# Fitting a nanobody to the strands of a thioesterase

The chemical problem at this site is that greasy and charged groups sit side by side. Its strands present aliphatic side chains and polar backbone among arginines, and an adjoining loop adds leucine, lysine and proline. A binder has to cover the nonpolar surface without stranding polar groups away from water.

The target is a thioesterase family protein from Aquidulcibacter sp., and the binder is a nanobody. All structures here are modelled, so every effect on binding is a prediction rather than a measurement.

Target sequence: MDILMRTAGPTPHEFAITALAEDIDFMGHVNNARYLNWIQAAVLDHWQVIAPAAEHAATRWIALRHDIRYLKPAYLGQKLTVAVQLLEVKGPRANYRSTVKRGAELISTIDSMWCALNASNLKPRRMSKALVKHLLSL

Starting nanobody: QVQLVESGGGLVQAGGSLRLSCVVSGSISDINIMGWYRQAPGKQRELVAAISSIGDALYVDSVKGRFTISKDNAKKTVYLQMNSLKPEDTADYFCNLKDVSDDDPEVWGQGTQVTVSS

A model of the two together, with the target as the first chain:
């Protein structure tokens, strides 16, 4: 029964974070560039969790594009949840959708494109169909 | 048609610095990866550093902390700042442009020579 029915897409991977003094700009709120650092940490953590161990050493990731919307400011000491979701893999590219939330409140949305690289020569690395199927089934 | 032209090579004493430039001519995709490779006499061409269209950068371990890759999108130029140069950094240095889609070709420059004397 469950073999013929897929659940709704992959569950977002959640990554907890607290805004620290180093994240705050002179305007008194989280520097916009720090959101990208948080997203990168969360995406790499997601890769560590979902990819087979052999793939960790074989692959390095480089960011190609971020489309980020800053909906509300965040402030020192606030506890935030970064949720990242792998939406699509196309050749060497992976598309993520991510959110930053303070409790139920949406702070930011981020759409990102990443490229998988062969760790030894940093050339774009097309992932096998079997690996792609595995990554998107989770 | 995309072309890459490197410059900035030359002779330098060990411990010195050089800055290589790679100027891109022609129309390129917004989404690309550029890199610096090097080839020493009698050796195969090897990666040095890569940078994405949005400035995300990666390095091989042997140059980390000494070399910095950067770009100026307005000038369509990629740079390699090479500090604390060693004789083993002596090589012909090549700029490379990689497409991350199937439609754009991989492009190479003709190279610029770096010689580090002891």
């Amino acid at each position: 029964m469950d073999i013929l029915m897929r659940t709704a897409g992959p569950t977002p991977h959640e990554f907890a974070i607290t805004a620290l003094a180093e994240d705050i700009d002179f305007m008194g709120h989280v520097n916009n560039a720090r959101y990208l650092n948080w997203i990168q940490a969360a995406v790499l953590d997601h890769w560590q969790v979902i990819a087979p161990a052999a793939e960790h050493a074989a692959t390095r990731w480089i960011a190609l594009r971020h489309d980020i919307r800053y909906l509300k400011p965040a402030y020192l000491g606030q506890k935030l949840t970064v949720a990242v979701q792998l939406l699509e893999v196309k050749g060497p590219r992976a598309n993520y959708r991510s959110t930053v939330k303070r409790g139920a409140e949406l702070i930011s949305t981020i759409d990102s494109m990443w490229c998988a690289l062969n760790a030894s020569n940093l050339k774009p690395r097309r992932m096998s169909k079997a690996l792609v199927k595995h990554l998107l089934s989770l | 048609q995309v072309q890459l032209v490197e410059s900035g090579g030359g002779l330098v004493q060990a411990g010195g610095s050089l800055r290589l430039s790679c100027v891109v001519s022609g129309s390129i995709s917004d989404i690309n990866i550029m890199g610096w490779y090097r080839q020493a006499p009698g050796k195969q061409r090897e990666l040095v550093a890569a940078i994405s269209s949005i400035g995300d950068a990666l390095y091989v371990d042997s140059v980390k902390g000494r070399f910095t890759i950067s770009k100026d999108n307005a000038k369509k130029t990629v740079y390699l700042q090479m500090n604390s140069l060693k004789p083993e950094d002596t090589a012909d240095y090549f700029c490379n442009l990689k497409d991350v889609s199937d439609d754009d070709p991989e492009v190479w420059g003709q190279g610029t020579q770096v010689t580090v004397s002891s």

Numbering runs sequentially along each chain, without an antibody scheme, and residues are the binder's unless marked as the target's.

At the start, I31 and I33 of CDR1 together cover target I62, L64, M113 and C115. CDR2 lies along the target strand from R60 to R65, hydrogen bonding to its backbone, while framework L47 and K98 of CDR3 meet the target loop from L122 to P124. Each trial modifies the current lead, initially this design, and its replacements are carried forward only if predicted binding improves.

## CDR2 and the strand backbone

Trial 1 makes S52→A and S101→L, and predicted recognition of the target is poorer. S52 rests against target I62 and hydrogen bonds to the backbone of target A63, whereas S101 only grazes target R93. Alanine lacks the hydroxyl, a plausible cause, but the variant has no reliable pose and the replacements cannot be separated.

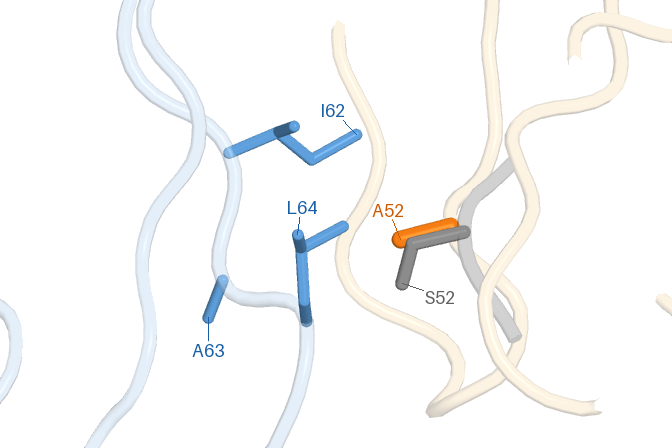
S52→A beside target I62, A63 and L64, with the old side chain gray, the new one orange and target residues blue. The close-ups each come from a single predicted structure, whose polar contacts are dashed; the description keeps to bonds found in a majority of the models.

With I54→F, D56→L and K98→M in trial 2, the computed strength of binding shrinks sharply. In the lead, I54 lies across target A63, L64 and R65, D56 hydrogen bonds to the target A63 backbone, and K98 leans on target K123 and P124. The variant cannot be placed with confidence. Leucine cannot replace a side-chain hydrogen bond, and phenylalanine may crowd the strand.

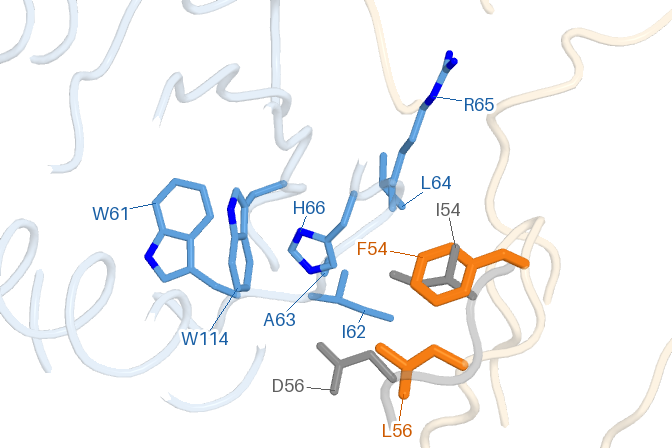
I54→F and D56→L along target W61 to H66, with target W114.

## CDR3 and the flanks of CDR2

Trial 3 brings D99→V and D104→E, and one would expect this variant to bind more tightly than the current lead. Neither CDR3 position holds a steady contact before or after, so the contacts do not explain the gain. Both replacements are carried forward.

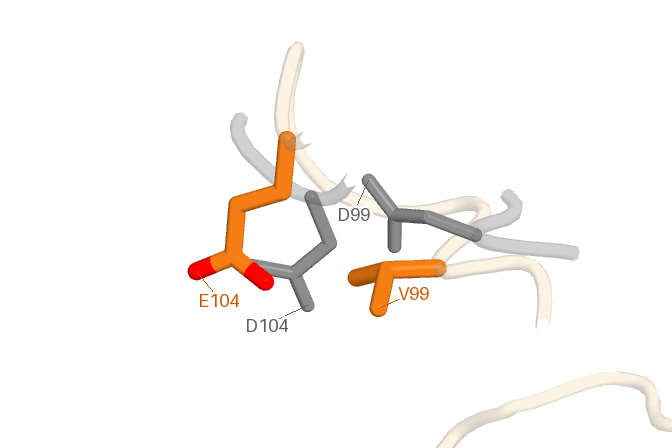
D99→V and D104→E, with no target residue near enough to draw.

Taken as a set, S53→Y, I54→E and L58→F in trial 4 appear to disfavor predicted binding strongly. S53 only brushes target L64 in the lead, but I54 spans target A63 to H66 and L58 sits against target I62 and L122. No dependable pose emerges. Glutamate might seem suited to target R65, yet it gives up nonpolar surface, and the new rings may not fit.

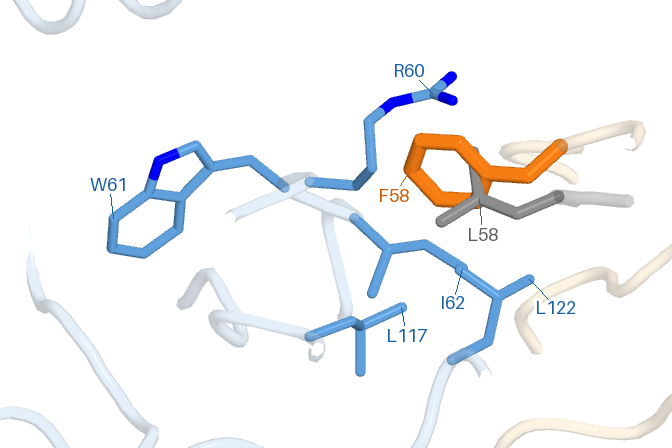
L58→F near target R60, I62, L117 and L122.

Trial 5, M34→L with K98→L, is flagged as a possible no-op for predicted affinity. Position 34 makes no steady contact either way. Leucine at 98 lies on target P124 as lysine did, suggesting that this contact needs hydrocarbon more than charge. Elsewhere, V100 loses target L64. The lead is unchanged.

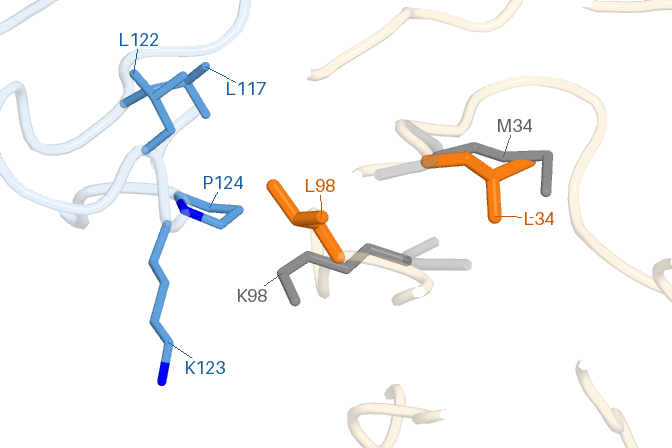
K98→L and M34→L, with target L117, L122, K123 and P124.

In terms of modelled binding, trial 6, with A50→Y, S52→D and V100→I, is a long step backward. In the lead, A50 just reaches target I62 and L122, S52 bonds to the strand, and V100 contacts target L64 and R93, hydrogen bonding to the arginine through its own backbone. The variant's placement is uncertain. Added bulk or a partly buried charge at 52 could be responsible.

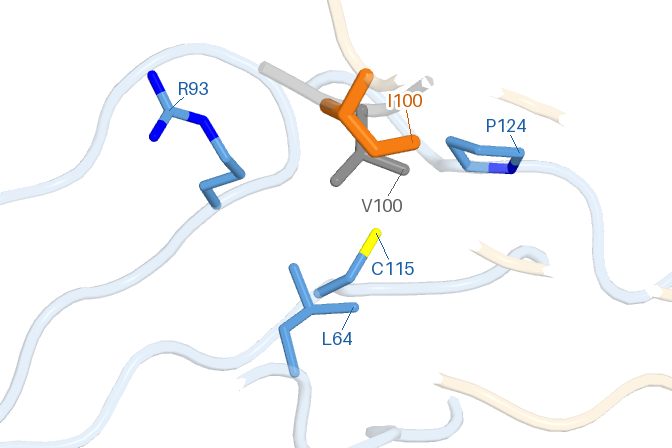
V100→I, with the variant laid onto the earlier design's pose beside target L64, R93, C115 and P124.

In the N32→Y, A50→F and A57→M variant of trial 7, predicted recognition is poorer. Tyrosine at 32 skims target L64 as asparagine did, and methionine at 57 loses alanine's faint touch on target I62. F50 does settle against target L117 and L122, so a fuller local contact need not make a better design. The contacts leave the loss unexplained.

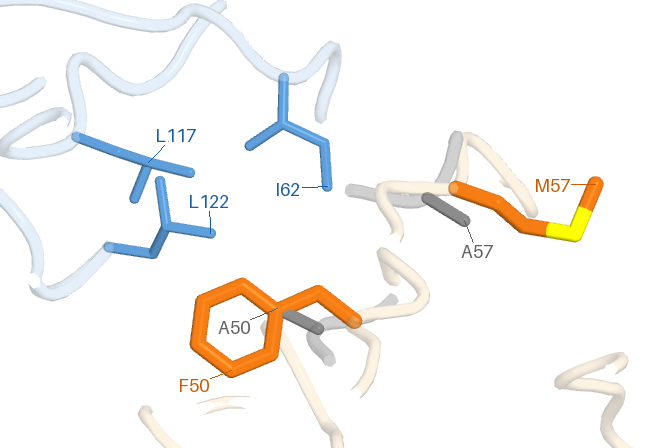
A50→F and A57→M near target I62, L117 and L122.

## CDR1 and the contact with target P124

For K98→L with V99→D, trial 8, the computed strength of binding persists. Leucine again takes over the contact with target P124, and the restored aspartate at 99 has no steady partner, like the valine before it. V99 thus seems dispensable here, unless the two effects cancel. Neither replacement is kept.

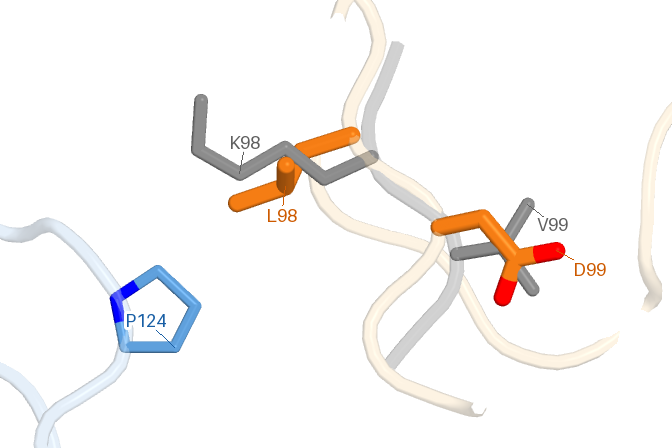
K98→L and V99→D beside target P124.

Trial 9 combines N32→D, M34→L and K98→L, and one would expect tighter binding than from the current lead. Position 32 gives up its slight touch on target L64, 34 still has no steady contact, and L98 reaches target L117 as well as P124. Elsewhere, D30 gains a salt bridge to target R65, I31 meets target R93 and L58 meets target R60, while I31 and V100 leave target L64.

Only N32→D distinguishes this variant from that of trial 5, so it makes the difference in this background. It presumably acts indirectly, by shifting CDR1 or adding negative charge near an arginine-rich surface. All three replacements enter the lead.

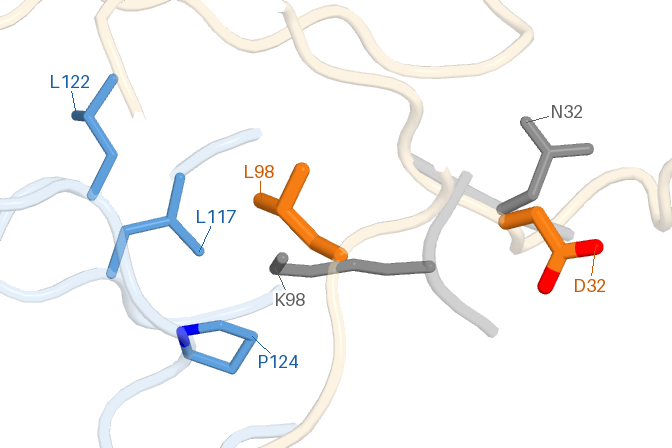
K98→L and N32→D, with target L117, L122 and P124.

Together, I51→F and S101→I in trial 10 appear to disfavor modelled binding heavily. Before and after, position 51 only grazes target I62 and position 101 only grazes target P124. The losses lie in CDR1, where D30 parts from target R65 and I31 from target M113. Perhaps the larger side chains disturb how the loops sit.

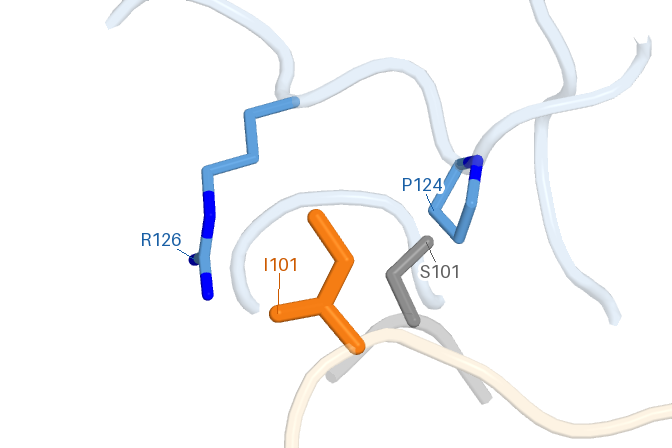
S101→I near target P124 and R126, with the old binder laid onto the new pose.

Trial 11, S53→G with L98→F, raises a flag for a large predicted loss of affinity. Glycine drops a light touch on target L64, and F98 keeps target P124 but trades target L117 for K123. I31 moves from target R93 and M113 to L64, and I33 loses target I62. New contacts, V100 on target R93 and a D102 salt bridge to target R126, apparently do not compensate for the disturbed packing.

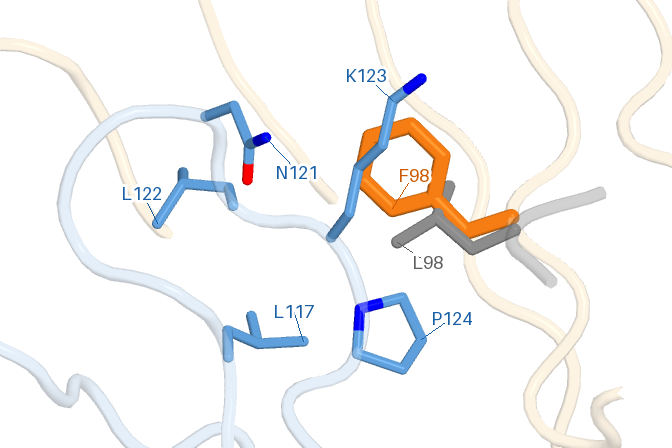
L98→F beside target L117 and N121 to P124.

## Where the strands meet the target loop

For predicted binding, I54→Y, D56→N and L58→W in trial 12 are a major step backward. The lead has I54 along target A63 to H66, D56 bonded to the target A63 backbone, and L58 among target R60, I62 and L117. The variant finds no convincing pose. Since asparagine can still hydrogen bond, the large rings are natural suspects, though neither is tested alone.

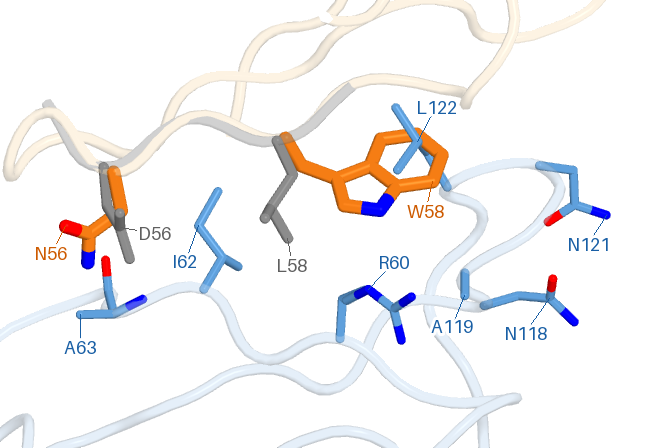
L58→W and D56→N, with the variant laid onto the earlier design's pose near target R60, I62, A63 and L122.

In trial 13, the A57→T, L98→F and V99→D variant, computed recognition is much poorer. Positions 57 and 99 lose their glancing contacts with target I62 and P124, respectively, and F98 holds target P124 without L117. V100 gains target C115, but I31 loses target R93 and M113, and L58 loses target R60. Both F98 variants therefore dislodge I31, hinting that a ring here changes how the nanobody is seated.

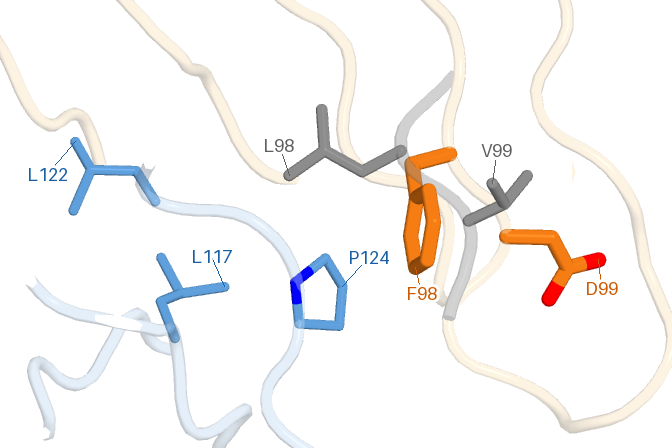
L98→F and V99→D near target L117, L122 and P124.

With D30→N and Y59→M in trial 14, the modelled strength of binding shrinks. Neutral asparagine cannot keep the salt bridge to target R65, while position 59 stays marginal to target L122. D32 now pairs with target R93, which V100 also contacts, but I31 loses target R93 and M113, and I33 loses target I62. Again, a new salt bridge seems not to repay lost CDR1 contacts.

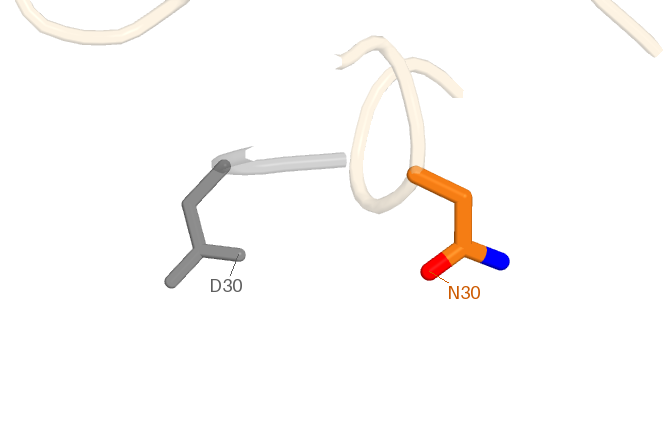
D30→N, with the old binder laid onto the new pose and no target residue close enough to draw.

Trial 15 makes S29→T and L98→I, and one would expect it to bind more tightly than the current lead. Position 29 has no steady contact in either form, and I98 keeps target P124 while giving up target L117. The contacts do not account for the gain, although both new residues are β-branched and might restrain their loops. Both are carried forward.

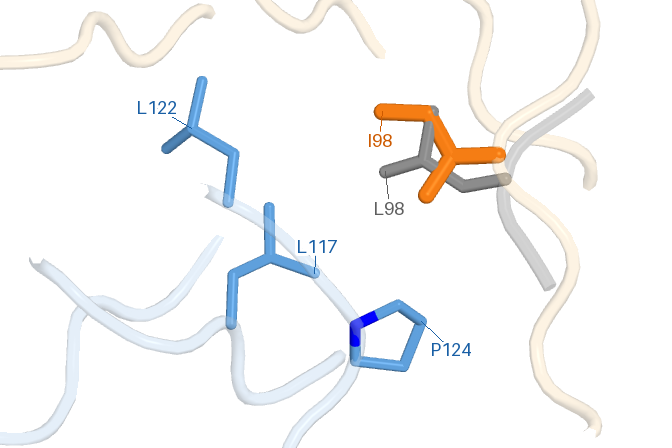
L98→I beside target L117, L122 and P124.

## CDR2 around target I62

As a pair, A50→Y and L58→W in trial 16 appear to disfavor predicted binding severely. A50 sits just within reach of target I62, L117 and L122, and L58 nestles against target R60, I62 and L117. The variant has no trustworthy pose. Two large rings aimed at the same patch probably overfill it.

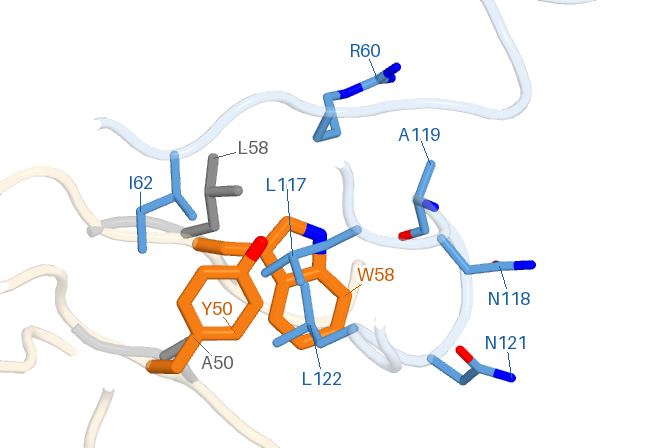
L58→W and A50→Y, with the variant laid onto the earlier design's pose near target R60, I62, L117 and L122.

The flag on trial 17, D56→R with A57→I, is a steep drop in predicted affinity. D56 lies against target I62 and A63 and bonds to the latter's backbone, while A57 merely skims target I62. The variant cannot be positioned reliably. A long cation seems a poor substitute for a short hydrogen-bond acceptor near the target's arginines, although isoleucine may contribute too.

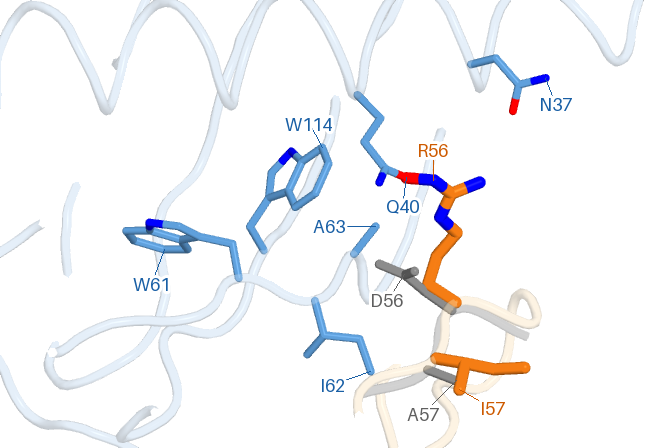
D56→R and A57→I near target Q40, W61, I62, A63 and W114.

In terms of computed binding, S53→M with D56→Q, trial 18, is a step backward. Methionine loses serine's light touch on target L64. Glutamine preserves the contact with target I62 and the hydrogen bond to target A63, but no longer packs against that alanine. I31 also loses target R93, and L58 loses target L117. The longer side chain may keep its bond at the expense of a close fit.

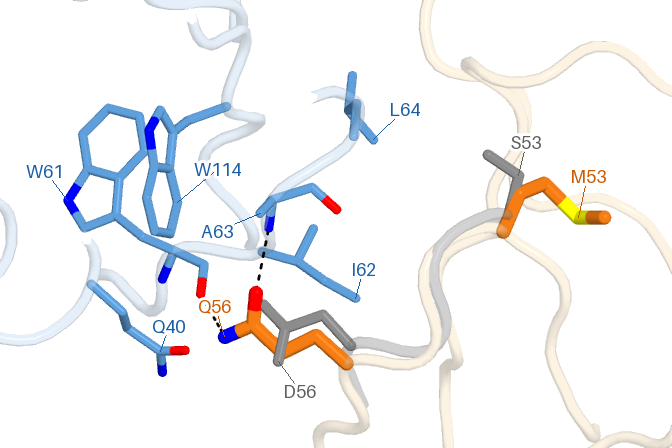
D56→Q and S53→M beside target Q40, W61 to L64 and W114.

## The interface as a whole

The best design is the lead from trial 15, predicted to bind far better than the start and modelled with a confident interface. It carries S29→T, N32→D, M34→L, K98→I, D99→V and D104→E.

Final nanobody: QVQLVESGGGLVQAGGSLRLSCVVSGSITDIDILGWYRQAPGKQRELVAAISSIGDALYVDSVKGRFTISKDNAKKTVYLQMNSLKPEDTADYFCNLIVVSDDEPEVWGQGTQVTVSS

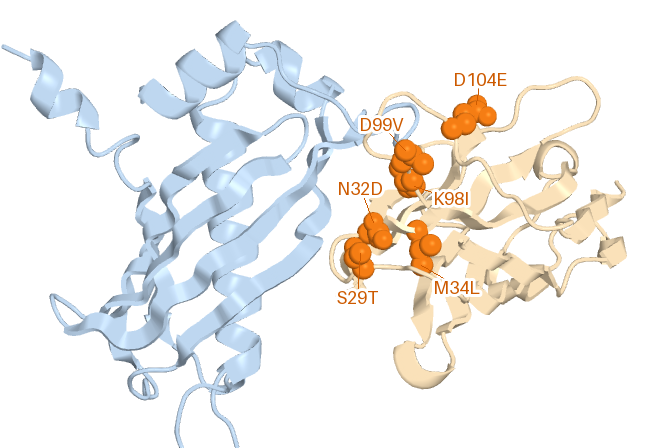
The final complex, with the target pale blue, the binder pale orange and side chains that differ from the start as orange spheres.

The predictions favor a compact CDR2 fitted closely to the target strand. Short polar side chains, S52 and D56, bond to the backbone of target A63, while aliphatic I54 and L58 cover the strand on either side. I31 and I33 extend the nonpolar cover over target I62, L64, M113 and C115, and framework L47 and V60 meet target L122. In CDR3, V100 rests on target P92, and isoleucine or leucine at 98 suits target P124.

The predicted gains come from modest changes around this core, including an acidic residue at 32. Aspartate at 30 also looks worth keeping, although its salt bridge is not a steady feature of every model. With the caution that replacements were tried in groups, the predictions argue against aromatic rings at 50, 54, 58 and 98, against replacing the short polar groups at 52 and 56, and against new contacts that come at the cost of CDR1's hold on target I62 and M113.